Tuning a nanobody against a DUF2442 protein

The target, a DUF2442 domain-containing protein from Paraburkholderia: MRGVVFDLRFDNTHLLLNLSDGQSVRFPLNWFPVLKAATATEREHFAISLDQQQLFWPEIDEDLNVAALL

The starting binder, a 123-residue nanobody: QVQLVESGGGLVQAGGSLRLSCAASGRTFSTMIMAWFRQAPGKEREFVAAVFPRGRTVYADSVKGRFTISRDNAKNTVFLQMNSLKPEDTAVYYCAAIDLSYNVTDVDNPHYWGQGTQVTVSS

Modelled complex:
Amino acid sequence: MRGVVFDLRFDNTHLLLNLSDGQSVRFPLNWFPVLKAATATEREHFAISLDQQQLFWPEIDEDLNVAALL
Amino acid sequence: QVQLVESGGGLVQAGGSLRLSCAASGRTFSTMIMAWFRQAPGKEREFVAAVFPRGRTVYADSVKGRFTISRDNAKNTVFLQMNSLKPEDTAVYYCAAIDLSYNVTDVDNPHYWGQGTQVTVSS
């Protein structure tokens, strides 16, 4: 059983997905073309869904289903 | 712990097609991200494609539209269908697995690698 999304962080080349069960996964931004093309400010402007299973970026029209990444 | 064996490589003319297979044994295949990387002579290993446990796929720009990655969880097998092959696709192709059960995982550094299969595309 994996946790739900607790936090999401970025650097210049990766995103770091932190889960509620203490797990962390680093993904290259190249795997997410809309996020890669966005500015650092746009990437930081995300919301986490109430069930903590989805991430939304309204400024760049991007949604990620975290369960599909795990 | 996990063993990966690639097959399906060979010599093919430009414009042709080839299908690579990777059989996995050992730990649970269904919870891993499976990926293909390649390494041409004198170059660093580069990412080609990945498929997540639930079927999401990712491709390098250089192969998008020409290559299709897929997985068969019942057979613990991942495939790479390579169409419209070009001489620059010539490389050793490696199957790799990223085990998401670890507490900290970096998908750029897969945990398990196969020994590789040669693909040669003649002009």

The site has two parts. The binder's CDR3 loop pairs with a target strand through backbone hydrogen bonds to S24 and R26. Nearby, the target's F27, W31, L69 and L70 offer a hydrophobic surface, with W31 surrounded by the binder's I33, F47, A50, V58 and V107. Numbering runs sequentially along each chain, without an antibody scheme.

All structures and binding outcomes here are computed, and none has been measured. Each design modifies the running best, initially the starting binder.

Design 1. I33->F changes a CDR1 residue resting on target W31, and N103->I changes a CDR3 residue whose backbone pairs with target S24. Versus the running best, the pair is predicted to bind worse. No reliable bound structure emerges. Phenylalanine may crowd W31, but either substitution could be responsible.

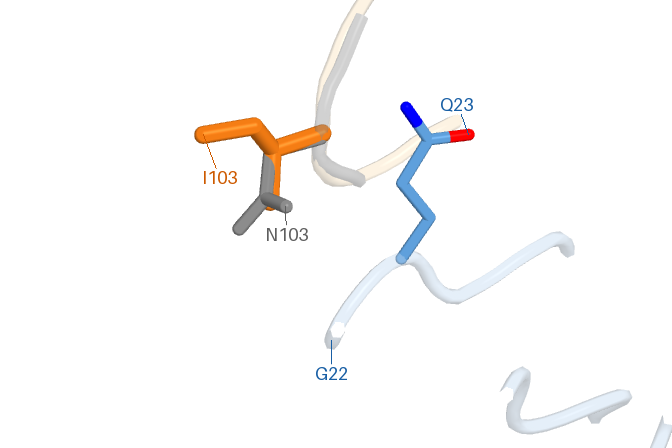
N103->I near target G22 and Q23, with the old side chain gray, the new one orange and target residues blue. Throughout, dashed lines are the polar contacts of just the one model drawn; the text counts only contacts that most of the models share.

Design 2. A50->L enlarges a CDR2 contact with target W31, while Y102->F removes the hydroxyl from a CDR3 residue that grazes target Q23. The bottom line is poorer predicted binding. The model cannot place the binder with confidence, perhaps because leucine needs more room than alanine occupies beside W31.

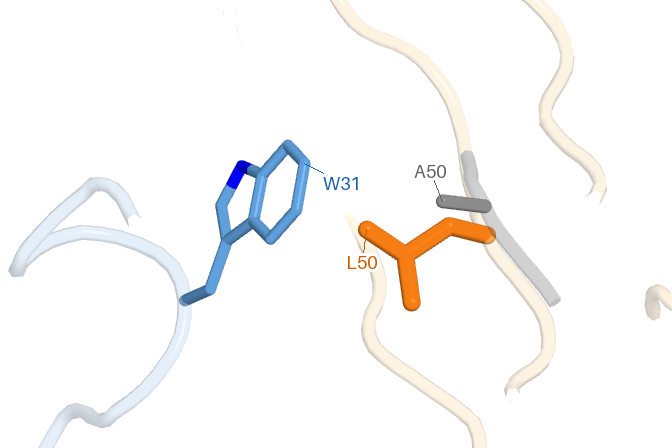
A50->L beside target W31.

Design 3. R54->W and R56->Y put aromatic rings in place of the CDR2 arginines lying against target A67 and L69, respectively. This binder is expected to hold the target more loosely. Its position is uncertain, so there are no contacts to show whether added bulk or lost charge matters.

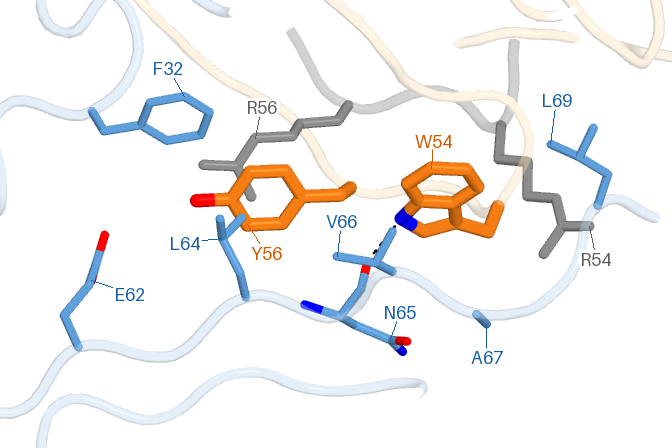
R54->W and R56->Y with target residues including F32, A67 and L69.

Design 4. P53->G removes a CDR2 proline touching target L70. D108->E lengthens a CDR3 acid that hydrogen-bonds to target H14 and sits against H14 and P28. Against the running best, the predicted advantage goes to the variant, and both substitutions carry forward. E108 keeps the hydrogen bond and the P28 contact, G53 makes no lasting contact, and binder R54 gains target A68. The longer acid may reach H14 more comfortably, or glycine may let CDR2 settle.

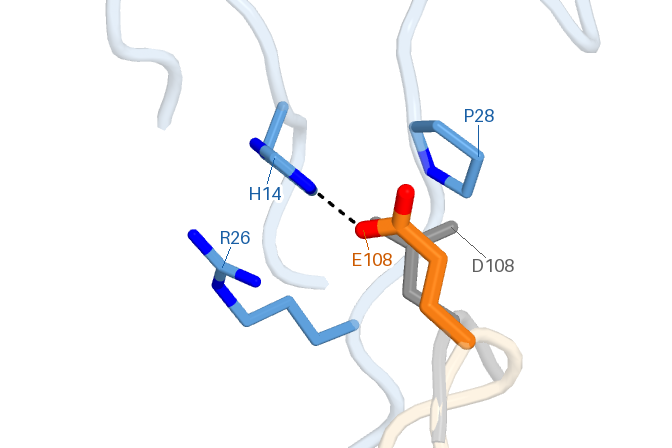
D108->E beside target H14, R26 and P28.

Design 5. I33->L reshapes the CDR1 contact with target W31, and S101->P stiffens a CDR3 position with no consistent target contact. In the model, this pair binds far worse than the running best, and no dependable pose is found. Proline could distort the loop ahead of its strand pairing, or leucine's branching could fit W31 poorly.

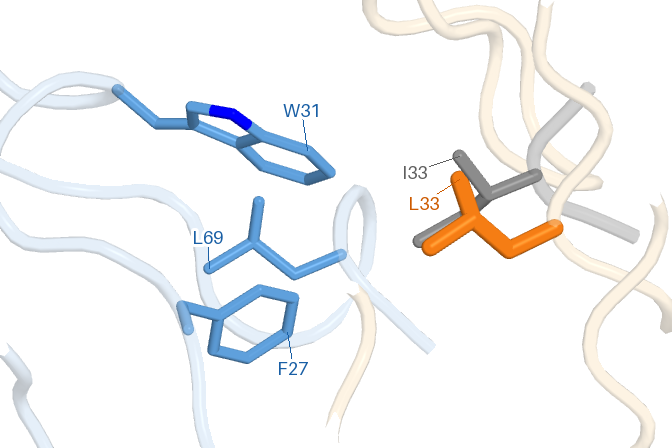
I33->L with target F27, W31 and L69.

Design 6. I98->Y alone alters a CDR3 residue that only brushes target W31. The result is much poorer predicted binding, with no trustworthy placement of the binder. The large ring plausibly disrupts the packing around W31 or the support beneath CDR3. A residue with little direct contact is not necessarily free to change.

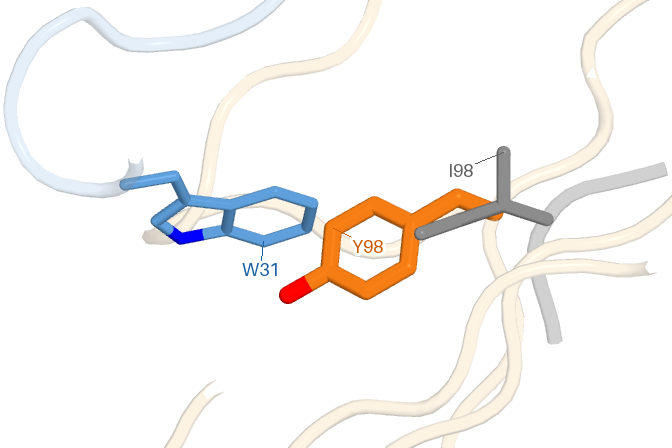
I98->Y next to target W31.

Design 7. T105->V swaps a hydroxyl for a methyl where CDR3 pairs with the backbone of target S24 and R26 and leans on V25. The binder is predicted to grip more tightly, and V105 is kept. Its contacts stay the same. Valine has nearly threonine's shape and also favors strands, so it probably preserves the pairing while giving V25 a fully nonpolar neighbor.

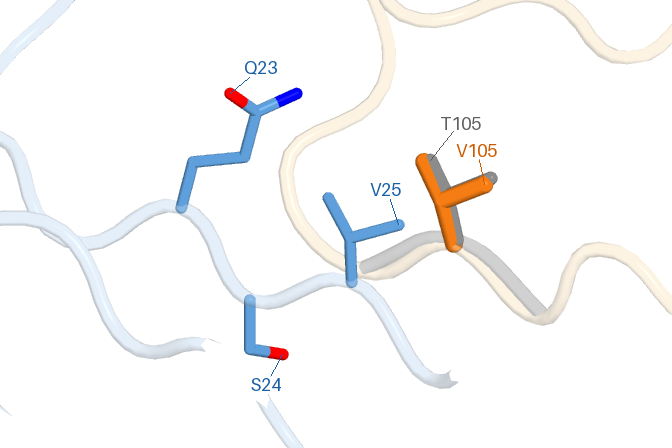
T105->V alongside target Q23, S24 and V25.

Design 8. I98->L changes the residue skimming target W31, and E108->D shortens the acid that hydrogen-bonds to target H14 and touches H14 and P28. The computed advantage goes to the running best, by a wide margin. L98 has no persistent contact, and D108 keeps H14 but loses P28. Shorter reach and altered packing at the base of CDR3 may both contribute.

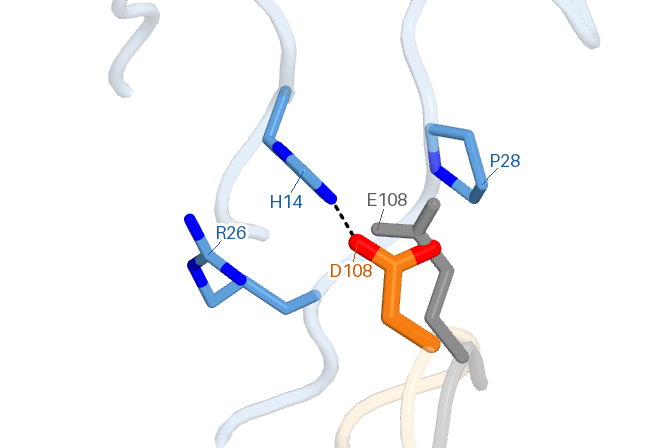
E108->D with target H14, R26 and P28.

Design 9. F52->L replaces the CDR2 ring spanning target F27, W31 and L69, while E108->D again trims the acid at target H14 and P28. Versus the running best, the pair is modelled to bind worse. L52 loses F27 and D108 loses P28, although binder V107 picks up packing against target R26. Both smaller side chains seem to cover less of the site.

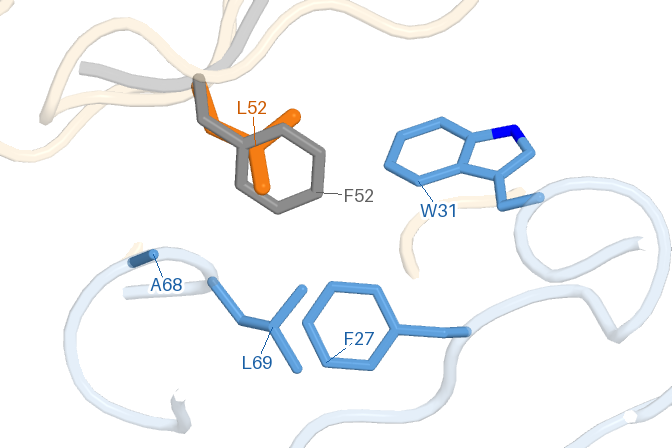
F52->L among target F27, W31, A68 and L69.

Design 10. T31->N in CDR1 and V104->T in CDR3 change residues in marginal contact with target R2 and S24, respectively. The upshot is improved predicted binding, and both substitutions join the running best. N31 now hydrogen-bonds to R2, while T104 still only grazes S24. An amide oxygen is a good acceptor for arginine, making the new bond the likelier explanation, though neither change is tested alone.

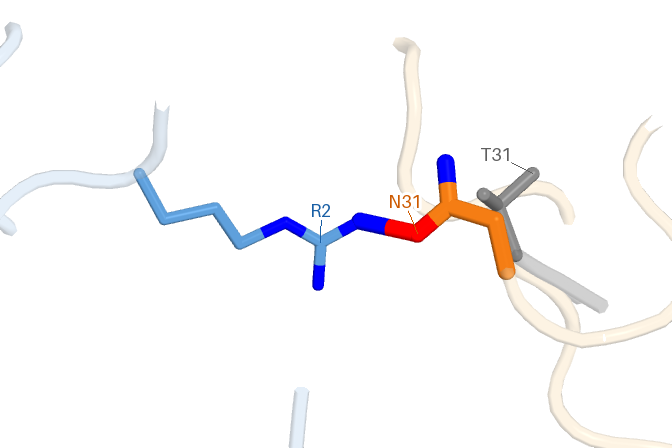
T31->N beside target R2.

Design 11. L100->Y enlarges a CDR3 residue that touches target V25 and L70 and hydrogen-bonds through its backbone to target R2 and Q23. N103->L accompanies it at the pairing with target S24. This binder is predicted to attach more loosely. Y100 adds packing against target L69 and a hydrogen bond to its backbone but loses the R2 bond, and L103 gains target G22. The additions may fail to repay the lost bond or the cost of fitting a ring.

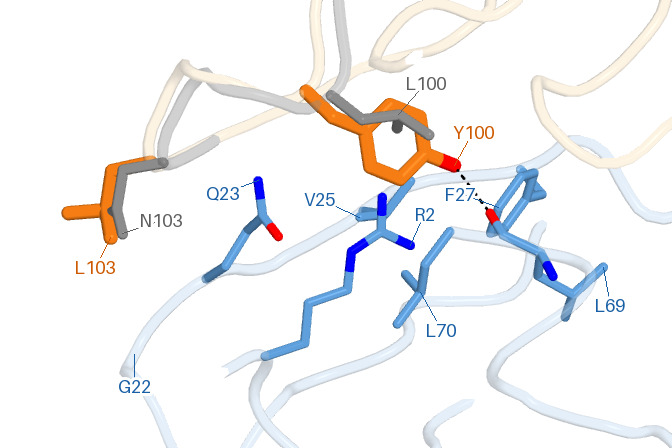
L100->Y and N103->L with target residues including R2, G22, V25 and L69.

Design 12. V58->W greatly enlarges a CDR2 contact with target W31, and L100->Q puts a polar group where leucine meets target V25 and L70. The prediction strongly favors the running best. W58 reaches target F27, W31, F32 and L69, and both it and binder R56 gain hydrogen bonds to the target backbone. However, binder I33 and A50 lose W31, binder N31 loses target R2, and Q100 retains only its backbone bond to target Q23. Tryptophan may wedge the existing cluster apart while glutamine gives up hydrophobic packing.

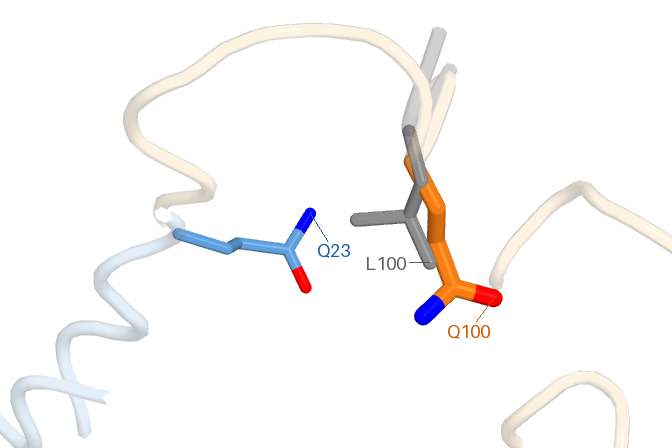
L100->Q near target Q23, with the old binder laid onto the new pose.

Design 13. N31->Q lengthens the amide bonded to target R2, and D106->H replaces the CDR3 acid salt-bridged to target R26. The pair is expected to bind worse than the running best. Q31 scarcely meets R2, and H106 lies against R26 without the bridge. Each arginine loses a polar partner, which suggests that both length and charge matter here.

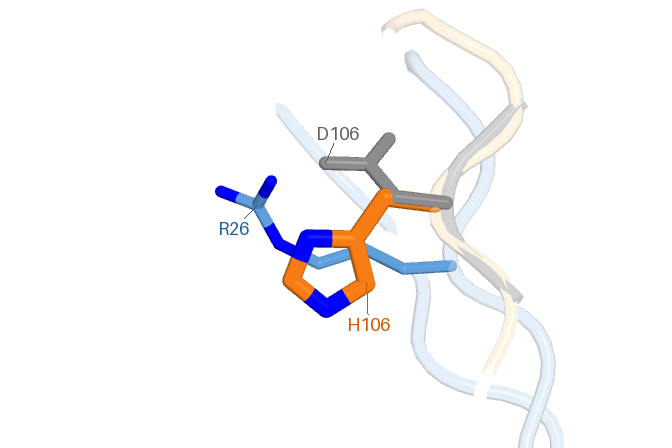
D106->H beside target R26.

Design 14. R56->H changes a CDR2 residue now touching target F32 and L69, and N103->R puts a long, positive side chain at the pairing with target S24. The bottom line is better predicted binding, and both are carried forward. R103 keeps the pairing and adds target G22, while H56 keeps only L69. Target L70 trades binder L100 for F52, and binder R54 picks up target A68. R103 might also benefit from the nearby target D21, though no salt bridge appears and the credit cannot be divided.

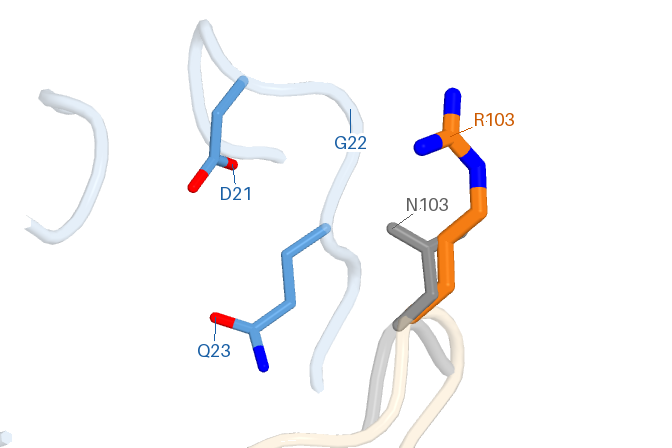
N103->R near target D21, G22 and Q23.

Design 15. V105->L and D106->E lengthen adjacent CDR3 residues, the first resting on target V25 and the second salt-bridged to target R26. The modelled hold on the target is looser. Both positions keep their contacts, but binder E108 loses a salt bridge to R26 that it makes in the running best. E106 may compete for that arginine, and leucine may suit the strand less well than valine.

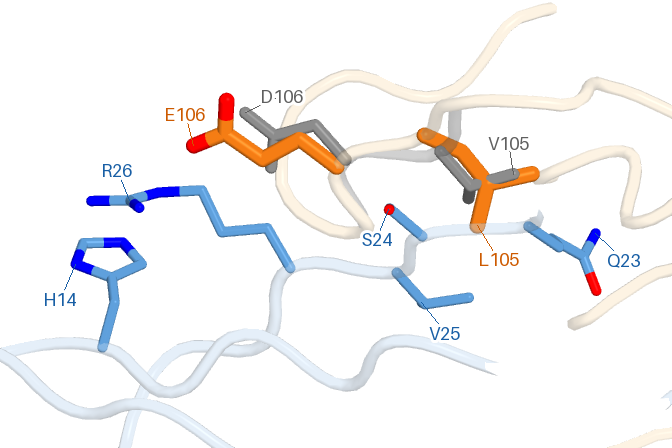
V105->L and D106->E with target residues including H14, V25 and R26.

Design 16. R103->G alone strips away the side chain lying against target G22. The running best has a large predicted advantage. G103 still pairs with target S24, but the G22 contact disappears, as does the bridge from binder E108 to target R26. Besides removing packing and charge, glycine probably loosens the whole paired segment.

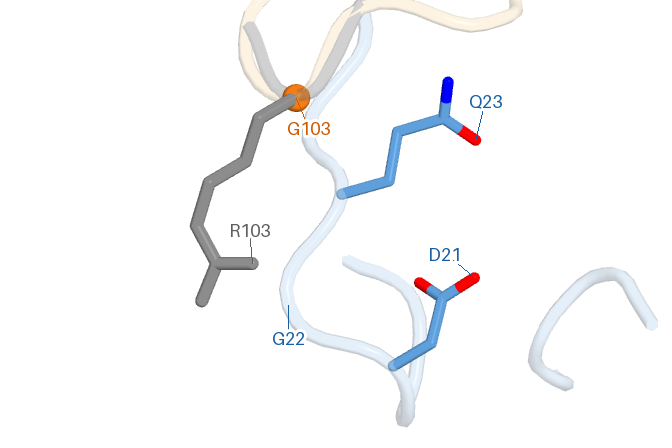
R103->G with target D21, G22 and Q23.

Design 17. R54->Y replaces the arginine against target A68, and E108->D shortens the acid engaging target H14, R26 and P28. Versus the running best, predicted binding is far worse. Y54 still meets A68, but D108 keeps only the H14 hydrogen bond. Binder H56 loses target L69, and target L70 shifts from binder F52 to L100. Aspartate again looks too short, although the CDR2 change may share the blame.

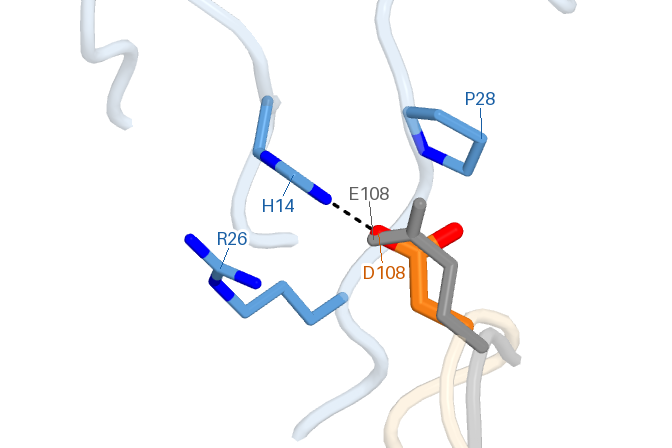
E108->D near target H14, R26 and P28.

Design 18. V105->F and V107->P change two valines that pair with the target strand, the first touching target V25 and the second target F27, P28 and W31. The outcome is much weaker computed binding, and the bound arrangement is unresolved. Proline has no backbone NH to donate, so it likely disrupts pairing with target R26. Phenylalanine may also be too large beside V25.

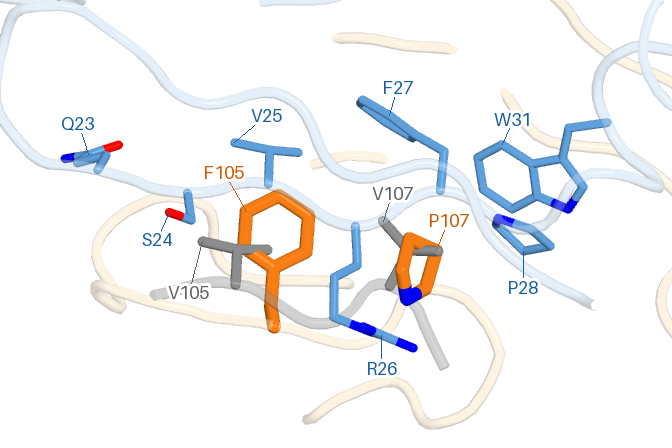
V105->F and V107->P along target Q23 through P28, with W31.

Design 19. F52->L removes the ring now contacting target F27, W31, L69 and L70, and Y102->W enlarges a residue whose backbone bonds to target Q23. This binder is predicted to hold on far more loosely. L52 retains only L69, while W102 keeps the Q23 bond. Binder L100 regains L70, but binder E108 loses its bridge to target R26. As in design 9, leucine seems unable to span the hydrophobic surface, though neither design isolates it.

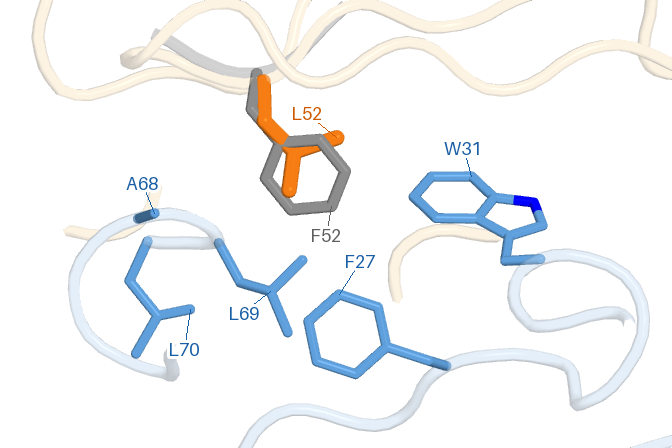
F52->L with target F27, W31, A68, L69 and L70.

The overall best is design 14, which carries T31->N, P53->G, R56->H, N103->R, V104->T, T105->V and D108->E. It is predicted to bind far better than the starting binder, with a confidently modelled interface.

Its sequence: QVQLVESGGGLVQAGGSLRLSCAASGRTFSNMIMAWFRQAPGKEREFVAAVFGRGHTVYADSVKGRFTISRDNAKNTVFLQMNSLKPEDTAVYYCAAIDLSYRTVDVENPHYWGQGTQVTVSS

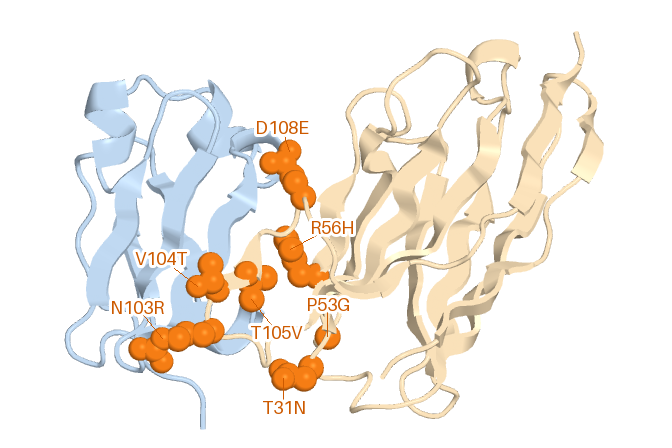
The whole final complex, with the target pale blue, the binder pale orange and side chains that differ from the start as orange spheres.

Against this target, the predictions favor a CDR3 that pairs with the backbone of target S24 and R26 through binder positions 103, 105 and 107. Single substitutions support valine over threonine at 105 and arginine over glycine at 103. Binder V107 links this strand to the hydrophobic surface, where the favored arrangement has an aromatic F52 and surrounds target W31 with binder F47 and the compact I33, A50 and V58.

Around that core, the predictions favor polar partners of suitable length: binder N31 for target R2, binder D106 for target R26, and binder E108 for target H14 and R26. The binder's framework D61 also forms a salt bridge with target K36, though it is never varied.

The predictions disfavor extra bulk around target W31, including tyrosine at binder position 98, as well as glycine or proline in the paired segment, leucine at 52 and a shorter acid at 108. Most of these preferences are inferred from paired substitutions, and they suggest caution about any new contact that displaces an established one.